# Fitting a minibinder to a YdhG-like domain

How does a small helical protein hold on to a surface that mixes charged side chains, small polar groups and a tryptophan set in a loop? Polar groups that give up water need new partners, while nonpolar surfaces need a matching shape. Our target, a YdhG-like domain-containing protein from Microbacteriaceae, poses both problems to a 63-residue minibinder.

Target sequence: MVDRYGSVQQFLAAQPAARLPVIEALRSLVHEANPTAQEHIKWNSPSYVIDGVDQATISAQGKDGVRLVLHRGATTAENTDAASAFTGDPQGLLTWHSDIRASLLVTDLADLTAKRAAAVEVVRAWLGQGD

Starting binder: MMTLNEYFFEMANVASPEEIEELLKEAREQGFSDEDIKKKSKKFKLVSDTAKLIKKVVKEFLQ

Backbone model:
Amino acid sequence: MVDRYGSVQQFLAAQPAARLPVIEALRSLVHEANPTAQEHIKWNSPSYVIDGVDQATISAQGKDGVRLVLHRGATTAENTDAASAFTGDPQGLLTWHSDIRASLLVTDLADLTAKRAAAVEVVRAWLGQGD
Amino acid sequence: MMTLNEYFFEMANVASPEEIEELLKEAREQGFSDEDIKKKSKKFKLVSDTAKLIKKVVKEFLQ
């Protein structure tokens, strides 16, 4: 049986204490990047809605860290064999999964602190279409 | 009603093989064929240990 969270607070209560600072820092980063983003639970994780579409989702279950997944909604057609047209990541912080889906890996708070300014700008560029 | 892509999005966010298997059972019950599940598993890209776990569980589920 899959235990589905009814709220972001329930999700946070279920996470290992060591992961919470990184998860909270990513939540803050998304809000800074786009203050109009609406946070809710989707796919059993914190997810961010801009213009009625989930476009960023926190994936916290990887052994190597927490990922902020940037996407254009899970129902949008994607091509896993094509490069993205997105130009907002000049430093190469993102790992690409398709032409419209990528992730930002954060291994710990020190990792995020070191790249936070660049990461905010990447996420701002990704989410800014709905301002 | 979730799409097959959405089932795989959620599988990436659960911690255990048991939870992945439950999501696969839900997808099958919703009417996705084992062939569709197999094709999606092969094409689903996520660079993480979670992606490896998903592919392992799908392979076992479809035996």
């Amino acid at each position: 049986m899959v235990d589905r969270y009814g709220s972001v607070q329930q999700f946070l209560a279920a996470q290992p204490a060591a992961r919470l600072p990184v998860i909270e820092a990513l939540r803050s980063l998304v809000h800074e990047a786009n203050p109009t983003a609406q946070e809710h639970i989707k796919w059993n994780s914190p997810s961010y809605v801009i213009d009625g579409v989930d476009q960023a989702t926190i994936s916290a279950q990887g052994k190597d860290g927490v990922r902020l997944v940037l996407h254009r909604g899970a129902t949008t057609a994607e091509n896993t064999d094509a490069a993205s047209a997105f130009t907002g990541d000049p430093q190469g912080l993102l790992t690409w999964h398709s032409d419209i889906r990528a992730s930002l890996l954060v291994t710990d708070l020190a990792d995020l602190t070191a790249k936070r300014a660049a990461a905010v700008e990447v996420v701002r560029a990704w989410l800014g279409q709905g301002d | 009603m979730m799409t097959l892509n959405e089932y795989f999005f959620e599988m990436a966010n659960v911690a255990s093989p048991e939870e992945i298997e439950e999501l696969l059972k839900e997808a099958r019950e919703q009417g996705f064929s084992d062939e569709d599940i197999k094709k999606k598993s092969k094409k689903f890209k996520l660079v993480s240990d979670t992606a490896k776990l998903i592919k392992k569980v799908v392979k076992e589920f479809l035996q």

Every structure and every effect on binding here is computed rather than measured. Each round alters the reference, meaning the best design so far, and substitutions always refer to the binder.

## 1. E6->Y

Binder E6, in the first helix, lies against target W43 and hydrogen-bonds to it. Would E6->Y strengthen the grip?

Prediction: No, it weakens the grip greatly, and the starting design stays the reference. No reliable pose emerges, perhaps because a large ring cannot be accommodated beside the tryptophan.

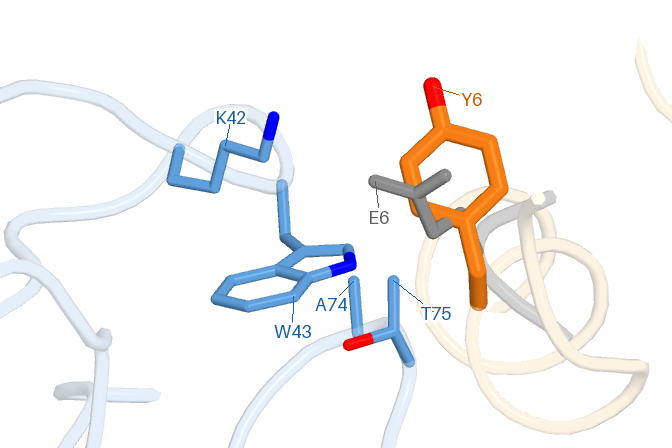
E6->Y, with the old side chain gray, the new one orange, and target K42, W43, A74 and T75 blue. The close-ups each come from a single predicted structure, whose polar contacts are dashed; the description keeps to bonds found in a majority of the models.

## 2. E19->G

Binder E19, in the second helix, rests on target V2. Is binding enhanced by E19->G?

Prediction: Yes, it is enhanced, and this becomes the reference. G19 only grazes that valine, but binder E6 now meets target A74, and binder V47 gains a backbone hydrogen bond with target H97. Removing the side chain may let the whole binder settle differently.

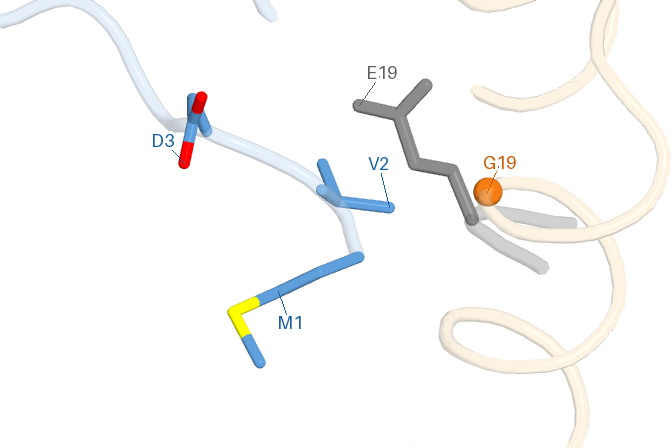
E19->G beside target M1, V2 and D3.

## 3. F9->L/A15->P

Binder F9, in the first helix, nestles among target W43, H71, A74 and R101, while loop residue A15 meets target Q61. Is F9->L/A15->P likely to harm binding?

Prediction: Yes, it is likely harmful, and the pair is dropped. L9 retains only target W43, and P15 lies against target D3. Binder N13 gains contact with target N44, but the binder's 46–47 loop loses contacts with target T95 and H97. The losses plausibly outweigh the gains.

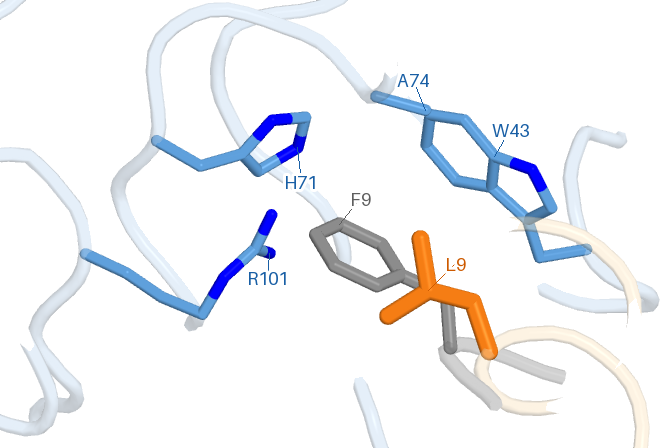
F9->L among target W43, H71, A74 and R101.

## 4. N13->D/V14->G

Binder N13 hydrogen-bonds to target S45, S59 and the W43 backbone; neighbouring V14 skims target V2 and Q61. How would you characterise the effect of N13->D/V14->G?

Prediction: Very unfavourable; binding suffers and the reference stands. The variant finds no convincing placement. Aspartate cannot donate hydrogen bonds as asparagine's amide does, a likely problem here, though glycine may also loosen the loop.

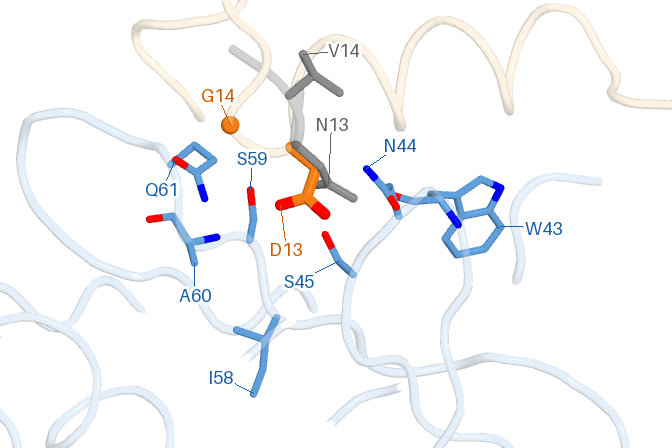
N13->D/V14->G laid onto the earlier pose, near target W43, S45, S59 and Q61.

## 5. F9->L

Binder F9 still touches target W43, H71, A74 and R101. Does F9->L alone improve, impair or maintain binding?

Prediction: It likely impairs binding severely and is set aside. Leucine again reaches only target W43. Despite new packing by binder V14 and V47, backbone hydrogen bonds with target R101 and H97 disappear. The milder setback in round 3 suggests that P15 cushions this substitution.

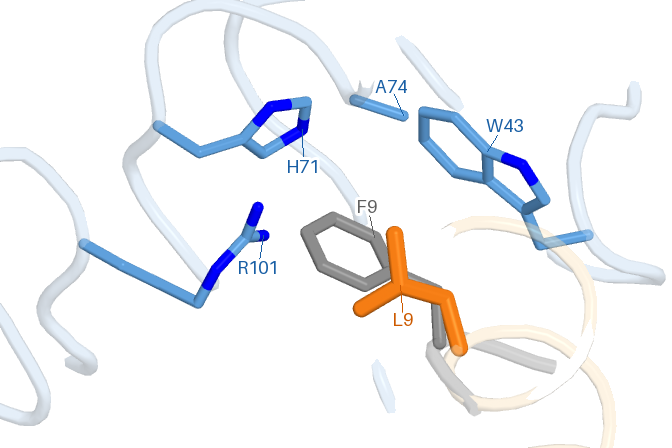
F9->L with target W43, H71, A74 and R101.

## 6. E6->V/E10->I

Both binder glutamates lean on target W43. E6 also hydrogen-bonds to it and meets target A74, while E10 touches target N44 and forms a salt bridge with target R4. Tighter or looser after E6->V/E10->I?

Prediction: Much looser, so neither is kept. The modelled complex has no dependable arrangement. Hydrocarbon side chains cannot replace those polar bonds, and their branching near the backbone may also strain the helix.

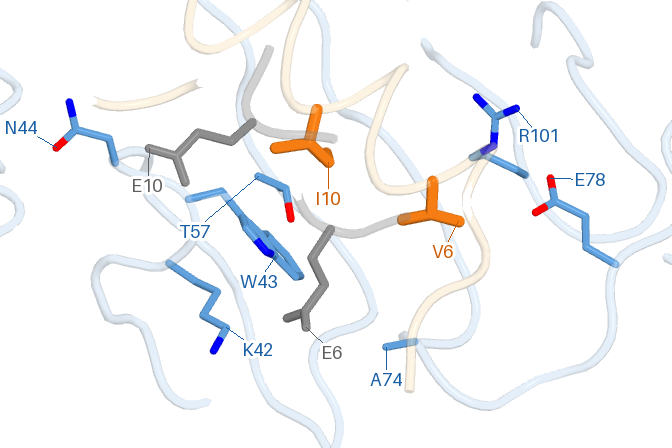
E6->V/E10->I near target K42, W43, N44 and A74.

## 7. N5->F/E6->N/N13->Y

Along the first helix, binder N5 hydrogen-bonds to the target A74 backbone, E6 to target W43, and N13 to target W43, S45 and S59. Would N5->F/E6->N/N13->Y strengthen the grip?

Prediction: No, it weakens the grip sharply, leaving the reference unchanged. The binder's position becomes uncertain. Bulky rings probably fit poorly where compact amides make bonds, although no single substitution can be blamed.

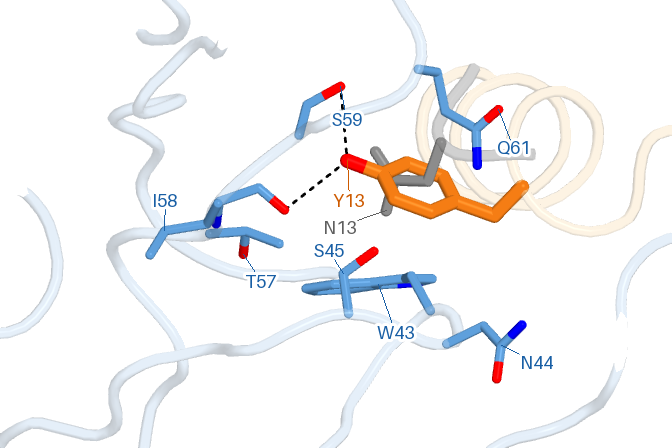
N13->Y near target W43, N44, S45 and S59.

## 8. T3->N/E10->K/N13->K

Binder T3 brushes target T75, E10 pairs with target R4, and N13 bonds to target W43, S45 and S59. Is binding enhanced by T3->N/E10->K/N13->K?

Prediction: No, it is greatly diminished, and the variant is discarded. No trustworthy complex results. K10 would put a positive charge near the target's arginine, and K13 is probably too long for the asparagine's niche.

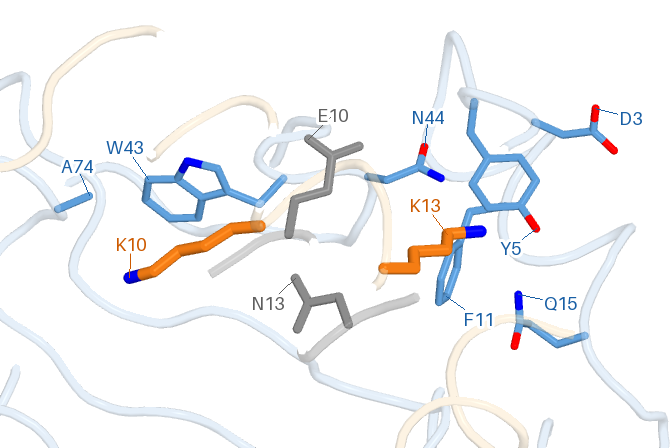
E10->K/N13->K laid onto the earlier pose, with target D3, Y5, W43 and N44.

## 9. L23->F/E26->D

In the second helix, binder L23 lightly touches target V2 and R4, and E26 forms a salt bridge with that arginine. Is L23->F/E26->D likely to harm binding?

Prediction: Yes, it is likely very harmful, so the reference holds. The pose is too uncertain to show new contacts. Aspartate keeps the charge but may lack the reach, or phenylalanine may crowd the target's N-terminal segment.

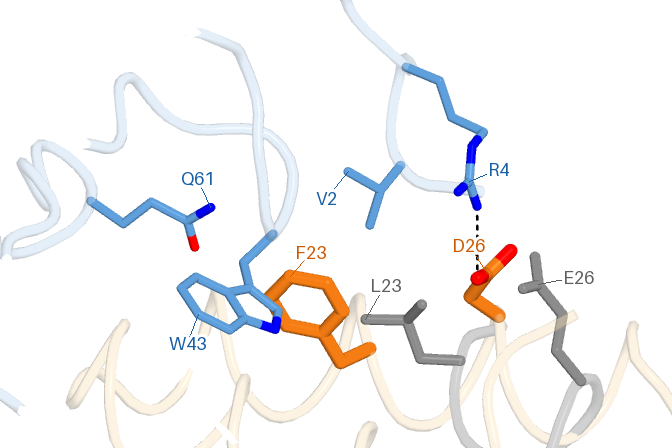
L23->F/E26->D with target V2, R4, W43 and Q61.

## 10. E6->D/A15->P/L46->G

Binder E6 contacts target W43 and A74, A15 meets target Q61, and loop residue L46 rests on target H97. How would you characterise the effect of E6->D/A15->P/L46->G?

Prediction: Favourable; binding improves, and all three enter the reference. D6 preserves the hydrogen bond to target W43, while P15 and G46 only brush their partners. Binder N13 gains a backbone hydrogen bond with target N44, F9 loses target H71, and V47 trades target T95 and its bond to H97 for packing on R67 and V69. Stiffening one loop and freeing another may reseat the binder, but the contributions cannot be separated.

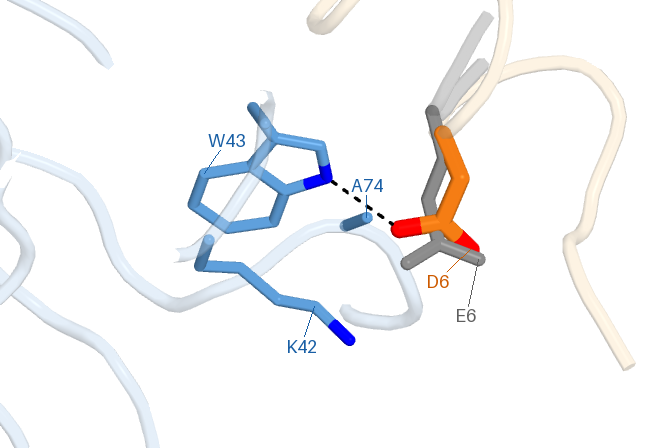
E6->D beside target K42, W43 and A74.

## 11. T3->G/E10->P

Binder T3 skims target A74 and T75, while E10 engages target R4, W43 and N44. Does T3->G/E10->P improve, impair or maintain binding?

Prediction: It likely impairs binding heavily and is not retained. No clear docking arrangement appears. Proline is the likelier cause, since it removes the charge and lacks the backbone hydrogen that a helix needs.

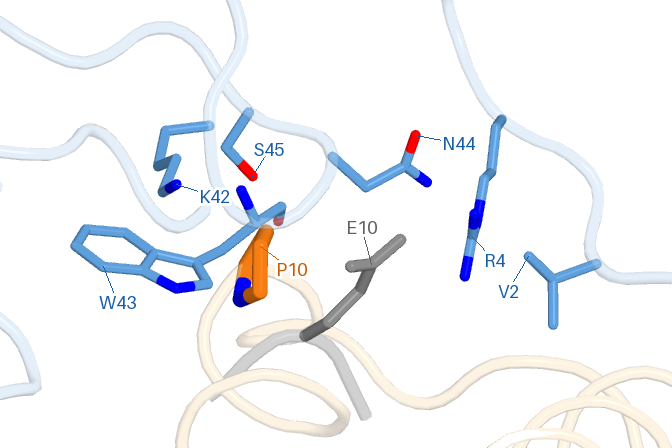
E10->P laid onto the earlier pose, near target R4, W43 and N44.

## 12. V47->N/S48->H

Binder V47 sits against target R67, V69 and H97 and makes a backbone hydrogen bond with R67, which binder S48 also touches. Tighter or looser after V47->N/S48->H?

Prediction: Far looser, and the reference stays. Neither new residue keeps a lasting contact, and binder D49 lets go of target K63. This patch of target strands seems to suit a compact nonpolar side chain, although histidine's bulk could also dislodge the loop.

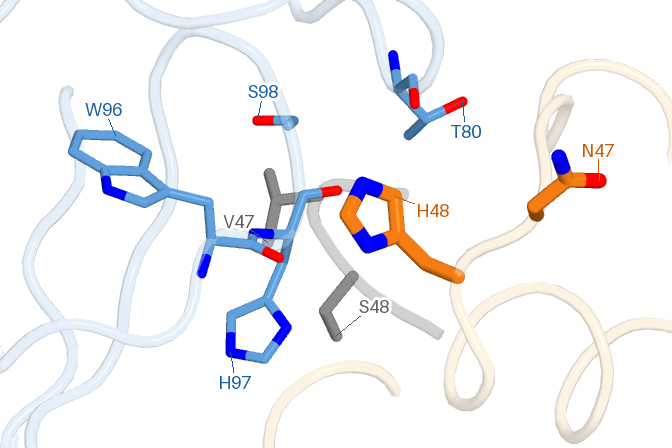
V47->N/S48->H, with the old binder laid onto the new pose, near target T80, W96, H97 and S98.

## 13. F9->L/L53->K

Binder F9 now contacts target W43, A74 and R101; L53, in the fourth helix, has no consistent target partner. Would F9->L/L53->K strengthen the grip?

Prediction: Yes, it strengthens binding, and both join the reference. L9 touches only target W43, and K53 makes no stable contact. Binder P15 and L23 gain packing on target D3 and R4 respectively, and D49 eases away from like-charged target D64, though K45 loses its backbone bond with target R101. The contacts do not readily explain the contrast with round 5; either K53 or the substitutions from round 10 could account for it.

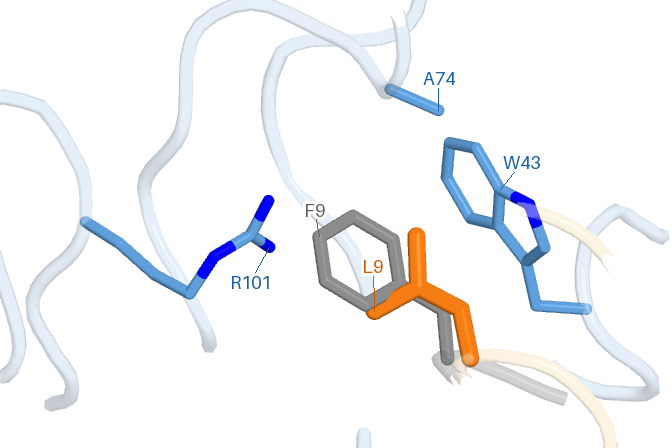
F9->L beside target W43, A74 and R101.

## 14. K45->Y

Binder loop residue K45 leans on target T80. Is binding enhanced by K45->Y?

Prediction: No, it is diminished, and lysine stays. Tyrosine hydrogen-bonds to target E78 and R101 and also touches T80 and H97. Yet binder V47 loses its bond with target R67 and its packing on V69 and H97. The ring appears to win its contacts by pulling the neighbouring loop out of place.

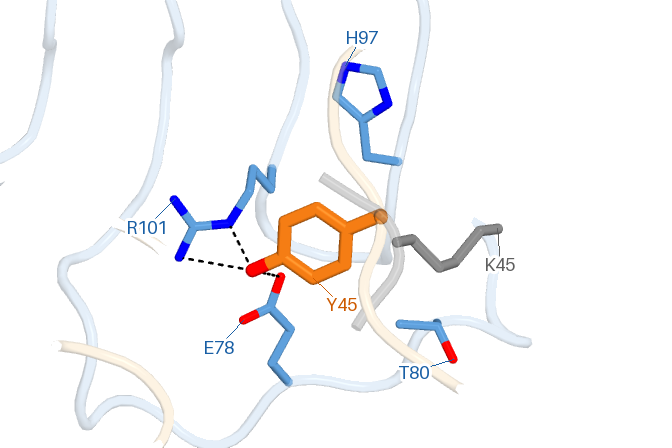
K45->Y among target E78, T80, H97 and R101.

## 15. D6->Y/A12->L

Binder D6 hydrogen-bonds to target W43, and A12, further along the helix, grazes target Q61. Is D6->Y/A12->L likely to harm binding?

Prediction: Yes, it is likely very harmful, and both are dropped. The binder cannot be placed reliably. This echoes round 1, suggesting again that tyrosine fits poorly at position 6, though leucine may add crowding.

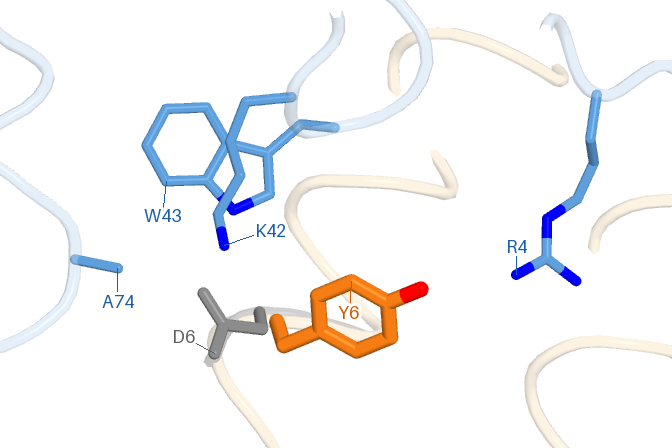
D6->Y laid onto the earlier pose, near target R4, K42, W43 and A74.

## 16. D6->E/L9->F

Binder D6 and L9 both contact target W43. How would you characterise the effect of D6->E/L9->F, which restores their starting identities?

Prediction: Unfavourable; binding suffers, so D6 and L9 remain. E6 keeps the hydrogen bond, packs against target W43 and A74, and adds a salt bridge with target K42. F9 regains target A74 and R101. These richer contacts do not explain the outcome: touching more of the target need not make a better design.

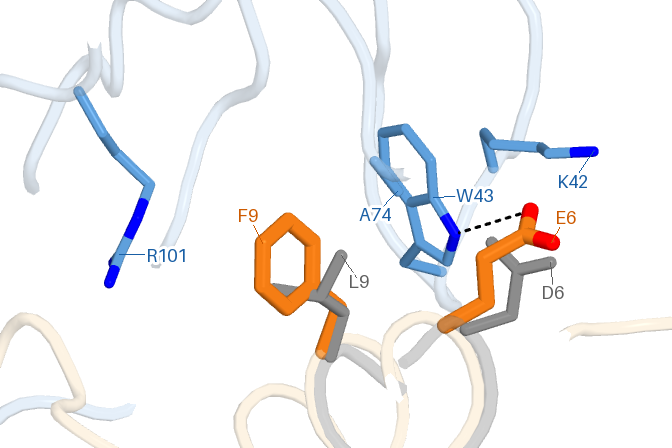
D6->E/L9->F with target K42, W43, A74 and R101.

## 17. M1->S/K45->P

Binder M1 has no persistent target contact, while K45 rests on target T80. Does M1->S/K45->P improve, impair or maintain binding?

Prediction: It likely improves binding and becomes the reference. S1 remains unengaged, while P45 fits against target E78, H97 and R101. Binder G46 gains a backbone hydrogen bond with target H97, and V47 keeps its own with target R67 despite losing some packing. Proline may shape the loop without the displacement suggested for tyrosine, although its effect is not isolated.

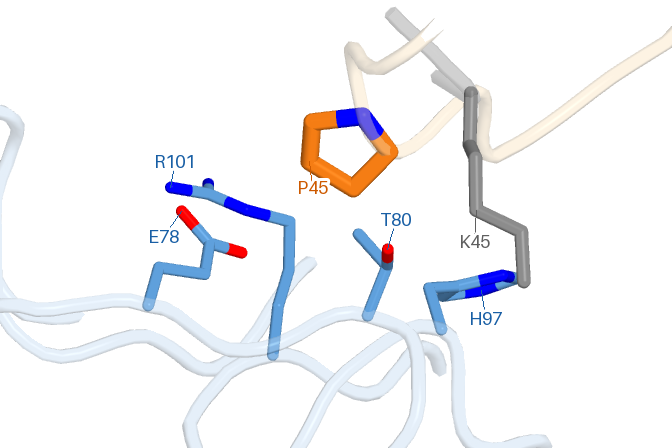
K45->P among target E78, T80, H97 and R101.

## 18. E10->I/G46->M/V47->L

Binder E10 pairs with target R4 and touches W43 and N44, while binder G46 and V47 make backbone bonds with target H97 and R67 respectively. Tighter or looser after E10->I/G46->M/V47->L?

Prediction: Much looser, and none is carried forward. I10 touches only target W43, M46 skims target H97, and L47 lies against target R67 and H97. The salt bridge and those backbone bonds are gone, and added hydrophobic bulk apparently cannot compensate.

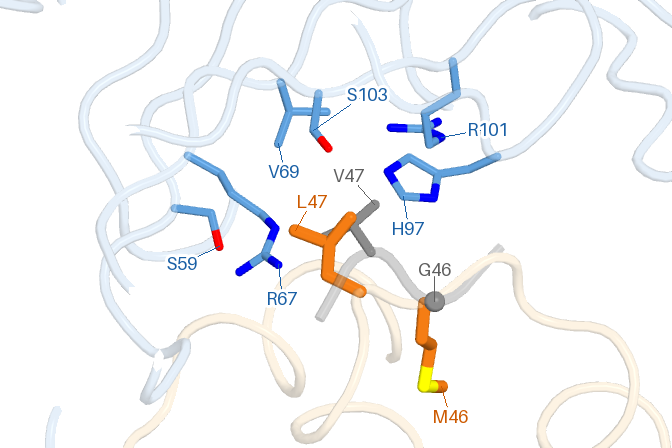
G46->M/V47->L near target R67, V69, H97 and R101.

## 19. P15->L

Binder P15, in the loop after the first helix, sits against target D3 and Q61. Would P15->L strengthen the grip?

Prediction: No, it weakens the grip greatly, and proline stays. L15 keeps only target Q61. Some packing appears elsewhere, but binder E10 loses packing on target R4, and N13 on target N44 and S45. Proline's rigidity probably helps position the end of the helix.

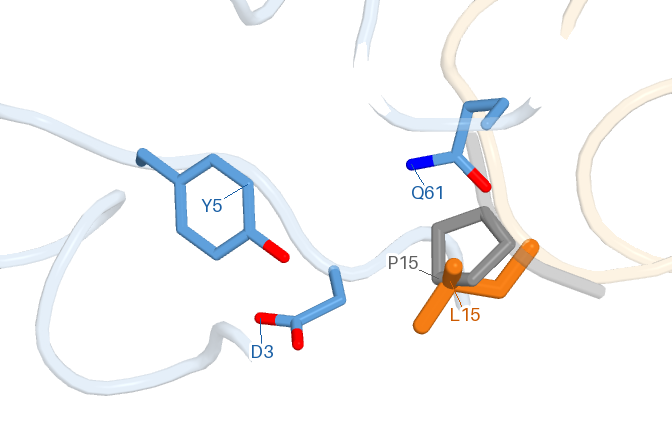
P15->L beside target D3, Y5 and Q61.

## What does this target want?

The best design is the reference from round 17, predicted to bind far better than the start, with a confidently modelled interface. It carries M1->S/E6->D/F9->L/A15->P/E19->G/K45->P/L46->G/L53->K.

Final binder: SMTLNDYFLEMANVPSPEGIEELLKEAREQGFSDEDIKKKSKKFPGVSDTAKKIKKVVKEFLQ

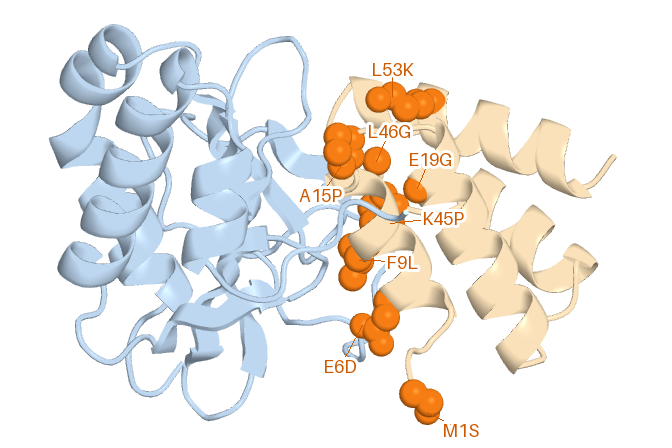
The final complex, with the target pale blue, the binder pale orange, and side chains that differ from the start as orange spheres.

The predictions favour a largely polar first helix around target W43. That means a short acid at binder position 6, glutamate at 10 to pair with target R4, and asparagines at 5 and 13 for hydrogen bonds to the target's backbone and, from N13, its serines. Every variant replacing E10 or N13 fares far worse, though neither is changed alone. Position 9 supplies nonpolar packing, with the choice of leucine or phenylalanine depending on the surrounding sequence.

Near the target's N-terminus, the predictions favour proline at binder position 15, glycine at 19, and keeping E22 against target M1 and V2 and E26 paired with target R4. Against the target's strands, they favour the compact binder loop P45, G46, V47 and S48, with backbone bonds to target H97 and R67.

They argue against tyrosine at binder position 6, against exchanging polar bonds for hydrophobic bulk, and against enlarging the 45–48 loop's side chains at the expense of its backbone hydrogen bonds.